User: The target is alkaline ceramidase from Emiliania huxleyi: MPWEGSACRSPAAGLSGACYALPALVAPGVLEPALWLTTAFLSCMADYVHISHDSAFHGLDRCWATLMLLRCSLLFGARLDPSFFLLALVPLGCFVKGRDAKLLPDPSGWVFWHTLWHCSGGLVVTLGVWMLYRAPAEAAASGLHIG
The starting minibinder is: MRRRRDDDDDDDDDDLAFDNFQLTVMIAFIMIMLEAILKKIKDESSDDDYANNPLVKFLQPVLEPFRAWLAEQ

Computed backbone of the complex, before any changes:
């Protein structure tokens, strides 16, 4: 990146990683909420508190995010209708735009697309987790067909 | 002035590598699932109904860059 990490410190880009905590509101048990809270924590540490590349949080966030991406892709792919992945085009597009914006001299493009990456990704995974666990349970409780 | 330029160069290479891997994972899974949707529509449609389907018209241009990215990796 042509700019220093502190030049792109922004509450929008850095703290929007808290959107990865949203699936914890709809997930059952302890494990799923813990995974998403860890994801949100590492994202905020890497993207706001330690936005510079000289922190262990940056490496931890990247490794953890990769493992969560693989886990969620496999879980959503195995359990949900393939049309769910139409929604995933939105965070994918934001990710690509953010990646390309790293090549620009002005960090404002990265701030915008990275914020949208966090928000759209957080909402999509929240829907995915809800569809996996809460929607079937709520349908059963209301007497609706279990799908 | 607290600049660590030599360390930043190594971190930039690692950052790009992780971005490319995450992008590849997302594209591979999305492509597999969207191709499955297109195949189902094709199997259930005549050639004209398939070609005029709004979802097919949207997805085909989307999948082309995805195929190119995966071939490059």
């Amino acid at each position: 990146m042509p700019w220093e990490g502190s030049a792109c410190r922004s509450p929008a880009a850095g703290l929007s990683g808290a959107c990865y905590a949203l699936p914890a509101l709809v997930a059952p048990g302890v494990l799923e909420p813990a995974l998403w809270l860890t994801t949100a924590f590492l994202s905020c540490m890497a993207d706001y508190v330690h936005i510079s590349h000289d922190s262990a949080f940056h490496g931890l966030d990247r490794c953890w995010a990769t493992l969560m991406l693989l886990r969620c892709s496999l879980l959503f792919g195995a359990r949900l209708d393939p049309s769910f992945f139409l929604l995933a085009l939105v965070p994918l597009g934001c990710f690509v735009k953010g990646r390309d914006a790293k090549l620009l001299p002005d960090p404002s493009g990265w701030v915008f697309w990275h914020t949208l990456w966090h928000c759209s990704g957080g909402l999509v995974v929240t829907l995915g987790v809800w569809m996996l666990y809460r929607a079937p349970a709520e349908a059963a409780a209301s007497g609706l067909h279990i799908g | 002035m607290r600049r660590r330029r030599d360390d930043d160069d190594d971190d930039d290479d690692d950052d790009l590598a992780f971005d490319n891997f995450q992008l590849t994972v997302m594209i591979a899974f999305i492509m597999i699932m969207l191709e499955a949707i297109l195949k189902k529509i094709k199997d259930e449609s005549s050639d004209d109904d398939y070609a005029n389907n709004p979802l097919v018209k949207f997805l085909q241009p989307v999948l082309e860059p995805f195929r190119a990215w995966l071939a490059e990796q």
Where do they meet?

Model: The binder's first helix lies along the target's helices, from a charged patch (R62, R99, K102) across a largely hydrophobic surface (L69, L89, L92, F95) to P82. Its third helix adds packing on target L86, L89 and L92. The structures are computed, and every effect on binding comes from a calculated assessment of the interface, not an experiment. Each mutant is compared with the template, the best design so far.

User: What does D12E+L23A+L59A do to the binder?

Model: It is predicted to bind much more weakly. E12 keeps its backbone hydrogen bond to target M1, but A23 holds only target F95, losing V96, and A59 leaves target L86. The pose shifts, and binder L34 also loses L86. Thinner hydrophobic packing is a plausible cause.

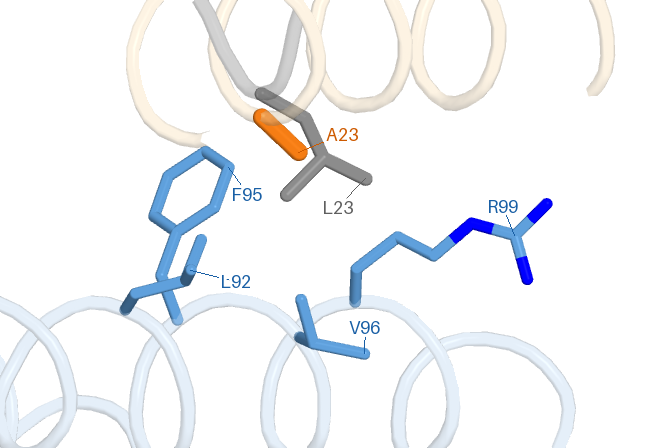
L23A near target F95 and V96, with the old side chain gray, the new one orange and target residues blue. The close-ups each come from a single predicted structure, whose polar contacts are dashed; the text counts only contacts that most of the models share.

User: And D12E+D14P+F29W?

Model: Predicted binding is about the same, so the template stays. W29 packs on target S73 and L74 as phenylalanine does, suggesting room for a larger ring. E12 loses target M1, and position 14 has no steady contact either way.

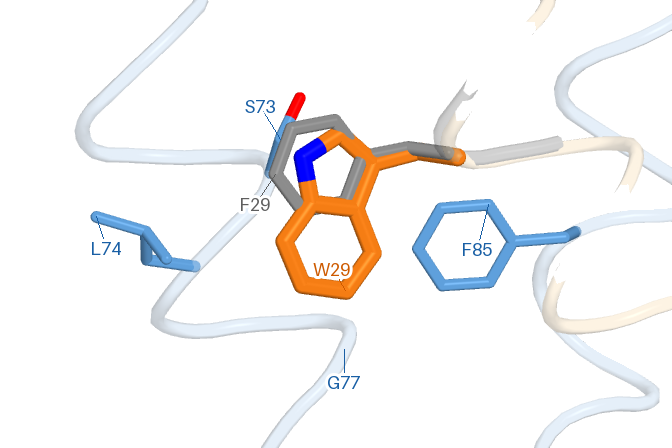
F29W beside target S73 and L74.

User: What about D15N+D19L+F21T?

Model: This mutant is predicted to bind far more weakly, with no reliable pose. In the template, D15 forms salt bridges with target R62 and K102, and D19 with K102. Neutralizing both probably costs that attraction, while threonine offers target T66 less surface than F21.

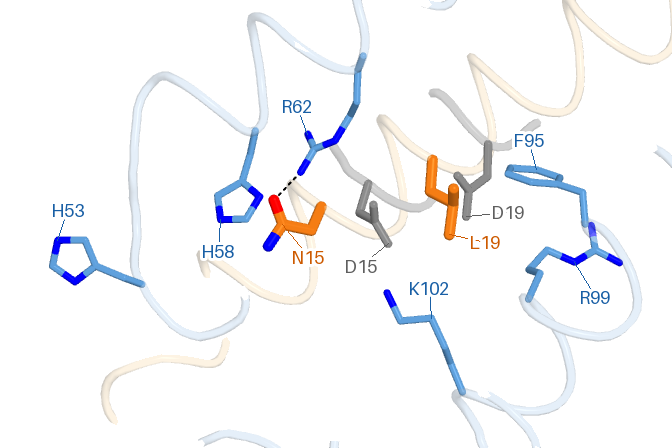
D19L and D15N near target R62, R99 and K102.

User: How does N20D+F21L+F29L fare?

Model: It is expected to bind much more weakly, and its placement is uncertain. The template's rings against target T66, S73 and L74 are gone, which may reduce packing. Aspartate could in principle suit target R99, the hydrogen-bond partner of N20, but its own effect is hidden.

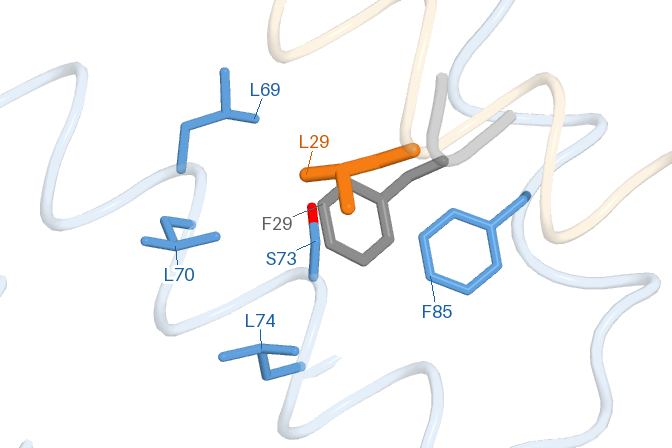
F29L near target S73 and L74.

User: D14N+L34R+L59F?

Model: The prediction is much weaker binding, without a dependable pose. Binder L34 packs on target L86 and L89, and binder L59 on L86. Arginine would bring a charge to these leucines, and phenylalanine might crowd them. Position 14 has no steady contact to lose.

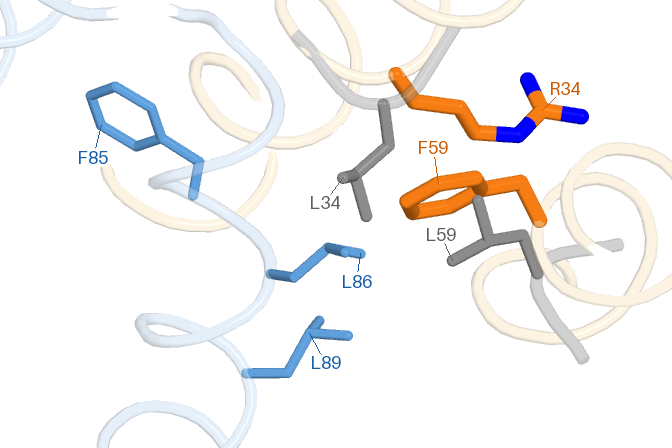
L34R and L59F by target L86 and L89.

User: What happens with D15V+L16A+F58K?

Model: It is predicted to bind far more weakly and finds no convincing position. Valine cannot make D15's salt bridges, and lysine puts a charge where F58 packs on target L89. Either could matter more than shortening L16, which only grazes target R99.

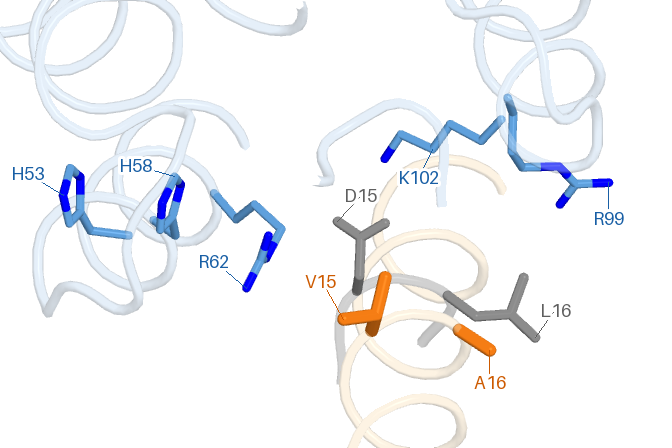
D15V and L16A near target R62, R99 and K102.

User: And F18I+M26R+I30P?

Model: Computed binding is far weaker, with the pose unresolved. Binder M26 nestles among target L69, L92, F95 and W117, an unlikely home for a charge. Proline may distort the helix where I30 meets target A88 and L92, and F18's ring on target R62 and C63 also goes.

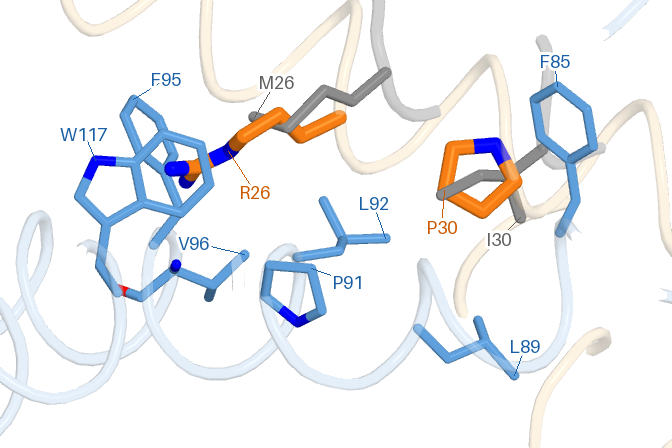
M26R and I30P near target L92, F95 and W117, with the mutant laid onto the template's pose.

User: What of N20S+V25A+F29L?

Model: The mutant is predicted to bind much more weakly, and no pose is trustworthy. All three side chains shrink, so it may lose N20's hydrogen bond to target R99, V25's packing on target L69 and L70, and some coverage of target S73 and L74.

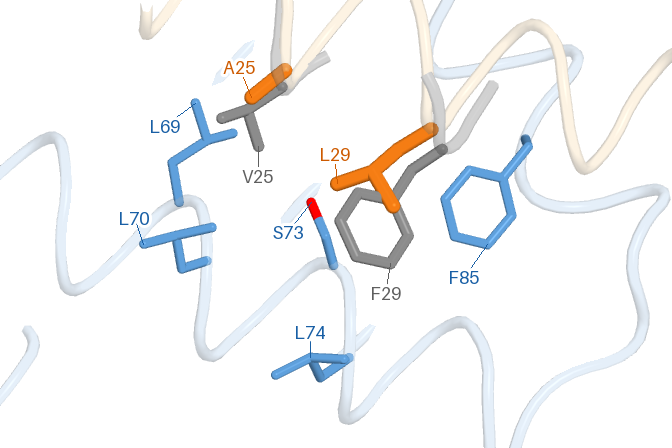
F29L and V25A near target L69, L70 and S73, with the mutant superposed on the template's pose.

User: How about F18W+L23A+I30L?

Model: This one is predicted to bind more tightly and becomes the template. L30 adds target F85 to isoleucine's A88 and L92, while W18 keeps target R62 and C63. Binder Q22 gains a hydrogen bond to R62's backbone and trades target L69 for F95, although binder L34 loses its packing. Leucine's shape may fit better, but no replacement is isolated. A23 again holds only F95, so losing target V96 is tolerable here.

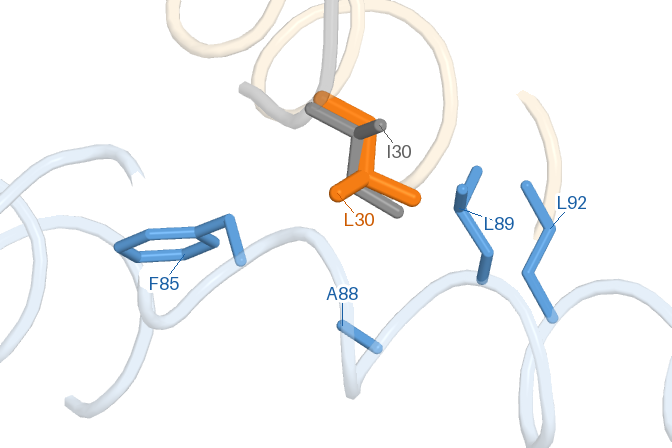
I30L among target F85, A88 and L92.

User: What does R4T+N20W+L59T do?

Model: It is expected to bind far more weakly, with no credible pose. Bulky tryptophan probably disrupts N20's hydrogen bond to target R99, and threonine offers target L86 less hydrophobic surface than leucine. Binder R4, in a loop, has no steady contact.

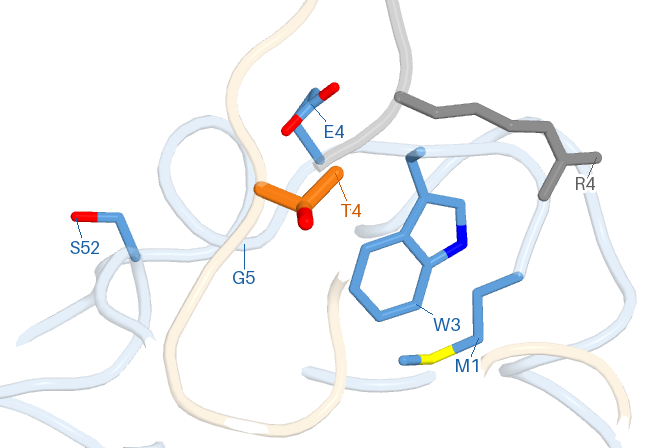
R4T near target M1, W3 and E4, with the mutant placed in the template's pose.

User: R3N+D19F+L30V?

Model: Much weaker binding is predicted, and the placement is unclear. F19 cannot keep the salt bridge to target K102, and the shorter V30 may fall short of target F85, A88 and L92. Binder R3 has no lasting contact to give up.

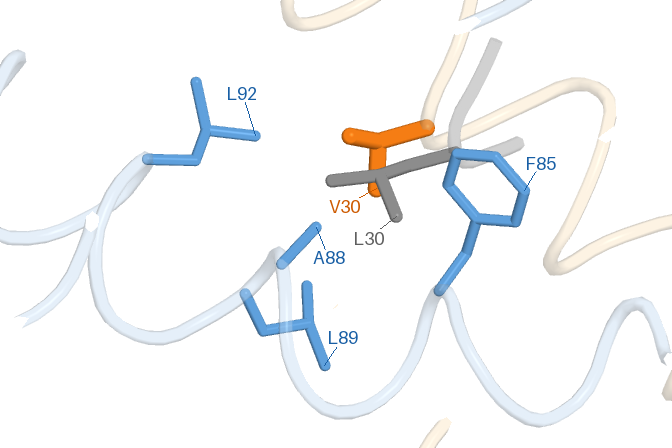
L30V facing target F85, A88 and L92.

User: And R3H+R4T+F58I?

Model: The mutant is predicted to bind more weakly. I58 loses phenylalanine's packing on target L89, while positions 3 and 4 make no steady contact before or after. The ring's reach therefore seems the likeliest thing missing.

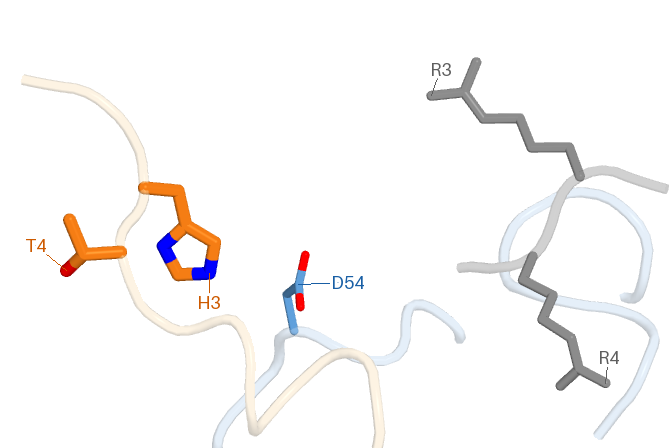
R4T and R3H near target D54, with the template laid onto the mutant's pose.

User: What about L16D+L30V+L59Y?

Model: It is modelled to bind much more weakly, without a settled pose. Valine may again underfill position 30, and tyrosine brings bulk and a hydroxyl toward target L86. L16 only brushes target R99, K102 and L103, so aspartate's role is unclear.

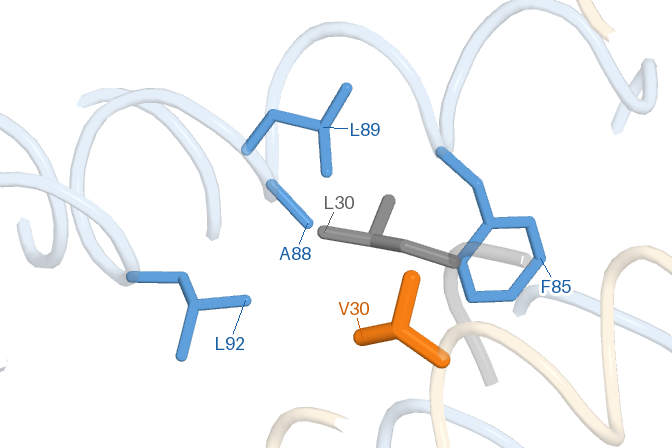
L30V near target F85, L89 and L92.

User: How does R4Y+W18L+L30Q compare?

Model: It is predicted to bind more weakly. L18 keeps target R62 but loses C63. Q30 hydrogen-bonds to target F85's backbone and gains L89 while losing A88, and Y4 makes no steady contact. Binder Q22 loses its hydrogen bonds to target R62 and T66, and binder V25 leaves target L69. The new bond apparently cannot offset these losses.

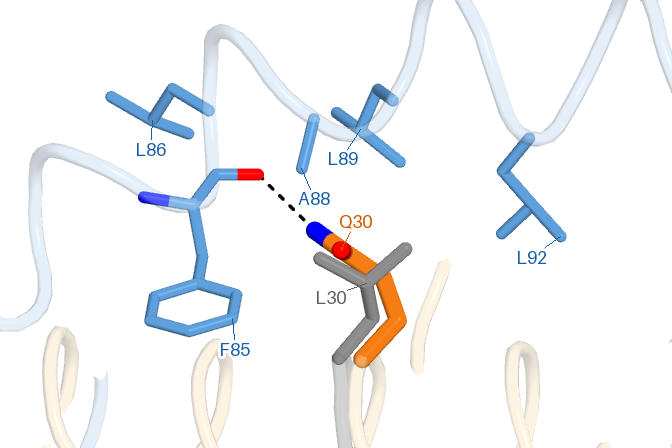
L30Q beside target F85, L89 and L92.

User: D8G+D9G+V25I?

Model: Predicted binding is essentially unchanged, and the template stays. I25 packs on target L69 and L70 just as valine does, so its extra carbon seems to add little. Positions 8 and 9 have no steady contacts in either form.

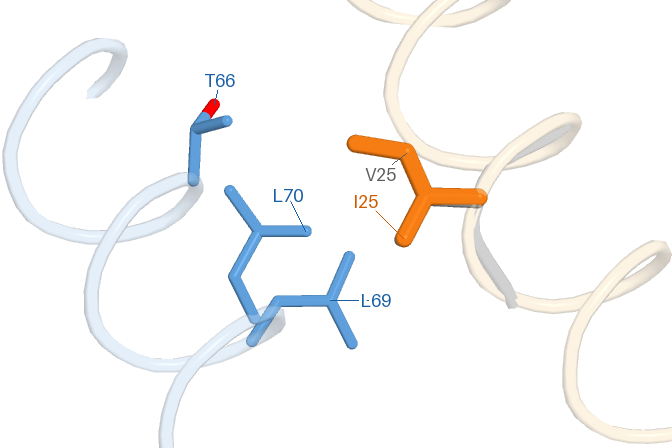
V25I against target L69 and L70.

User: What happens with F29T+M33Q+A36R?

Model: It is predicted to bind more tightly, and becomes the template. T29 gives up target L74 but hydrogen-bonds to S73 and packs on F85. Q33 keeps target F85 while losing G77 and P82, and R36 packs on P82 as alanine does. Binder W18, Q22 and L30 gain target T66, L69 and L89, respectively. Pairing two hydroxyls may help seat the helix, though the credit cannot be divided.

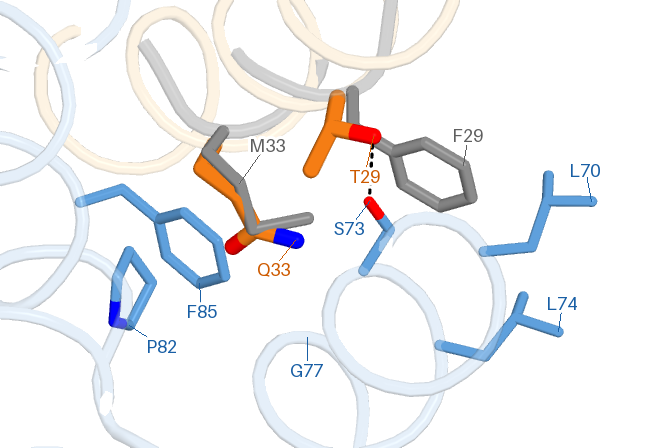
F29T and M33Q near target S73, P82 and F85.

User: And R4L+F21Q+L30F?

Model: The mutant is expected to bind more weakly. Q21 hardly reaches target T66, which also loses binder W18's packing and Q22's hydrogen bond. F30 keeps target F85, A88 and L92 but loses L89. L4 drops a faint contact with target P2, and binder L16 gains target L103. The loosening around T66 and L89 probably dominates.

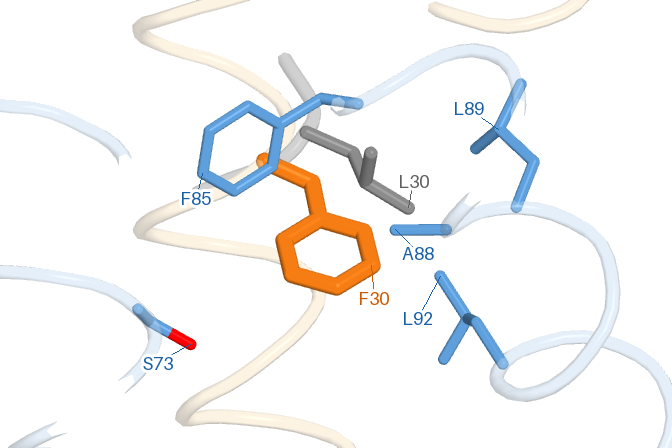
L30F among target F85, A88, L89 and L92.

User: Which design comes out best?

Model: The one carrying F18W+L23A+I30L and F29T+M33Q+A36R, predicted to bind far more tightly than the start, with a confidently modelled interface: MRRRRDDDDDDDDDDLAWDNFQATVMIATLMIQLERILKKIKDESSDDDYANNPLVKFLQPVLEPFRAWLAEQ

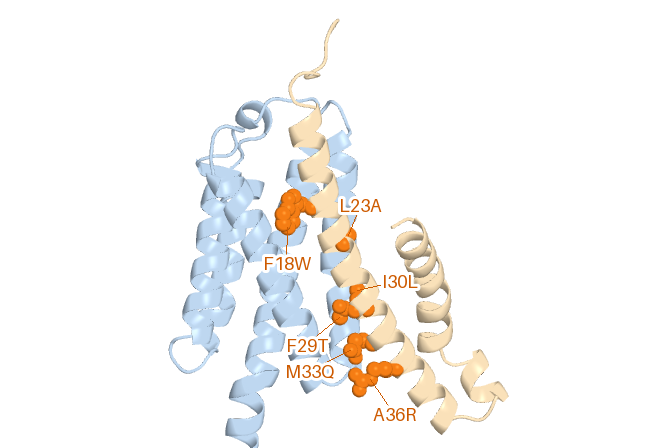
The final complex, with the target pale blue, the binder pale orange and side chains that differ from the start as orange spheres.

User: What does this target want from a binder?

Model: At the charged end, the predictions favor binder D15 and D19 facing target R62 and K102, with N20 hydrogen-bonding to R99. Around target T66, they favor aromatic rings at binder 18 and 21 and the hydrogen bonds of Q22.

In the middle, they favor hydrophobic side chains: valine or isoleucine at 25, methionine at 26 and leucine at 30. Binder F58, L59 and F66 cover target L86, L89 and L92. Toward target S73 and P82, polar residues can fit, as with binder T29, Q33 and R36 together.

The predictions disfavor removing the salt bridges, putting charges on the hydrophobic surface, placing proline mid-helix, or replacing F21, F58 or L59 with the residues tried. Since replacements always come in groups, these preferences are inferences for any single position.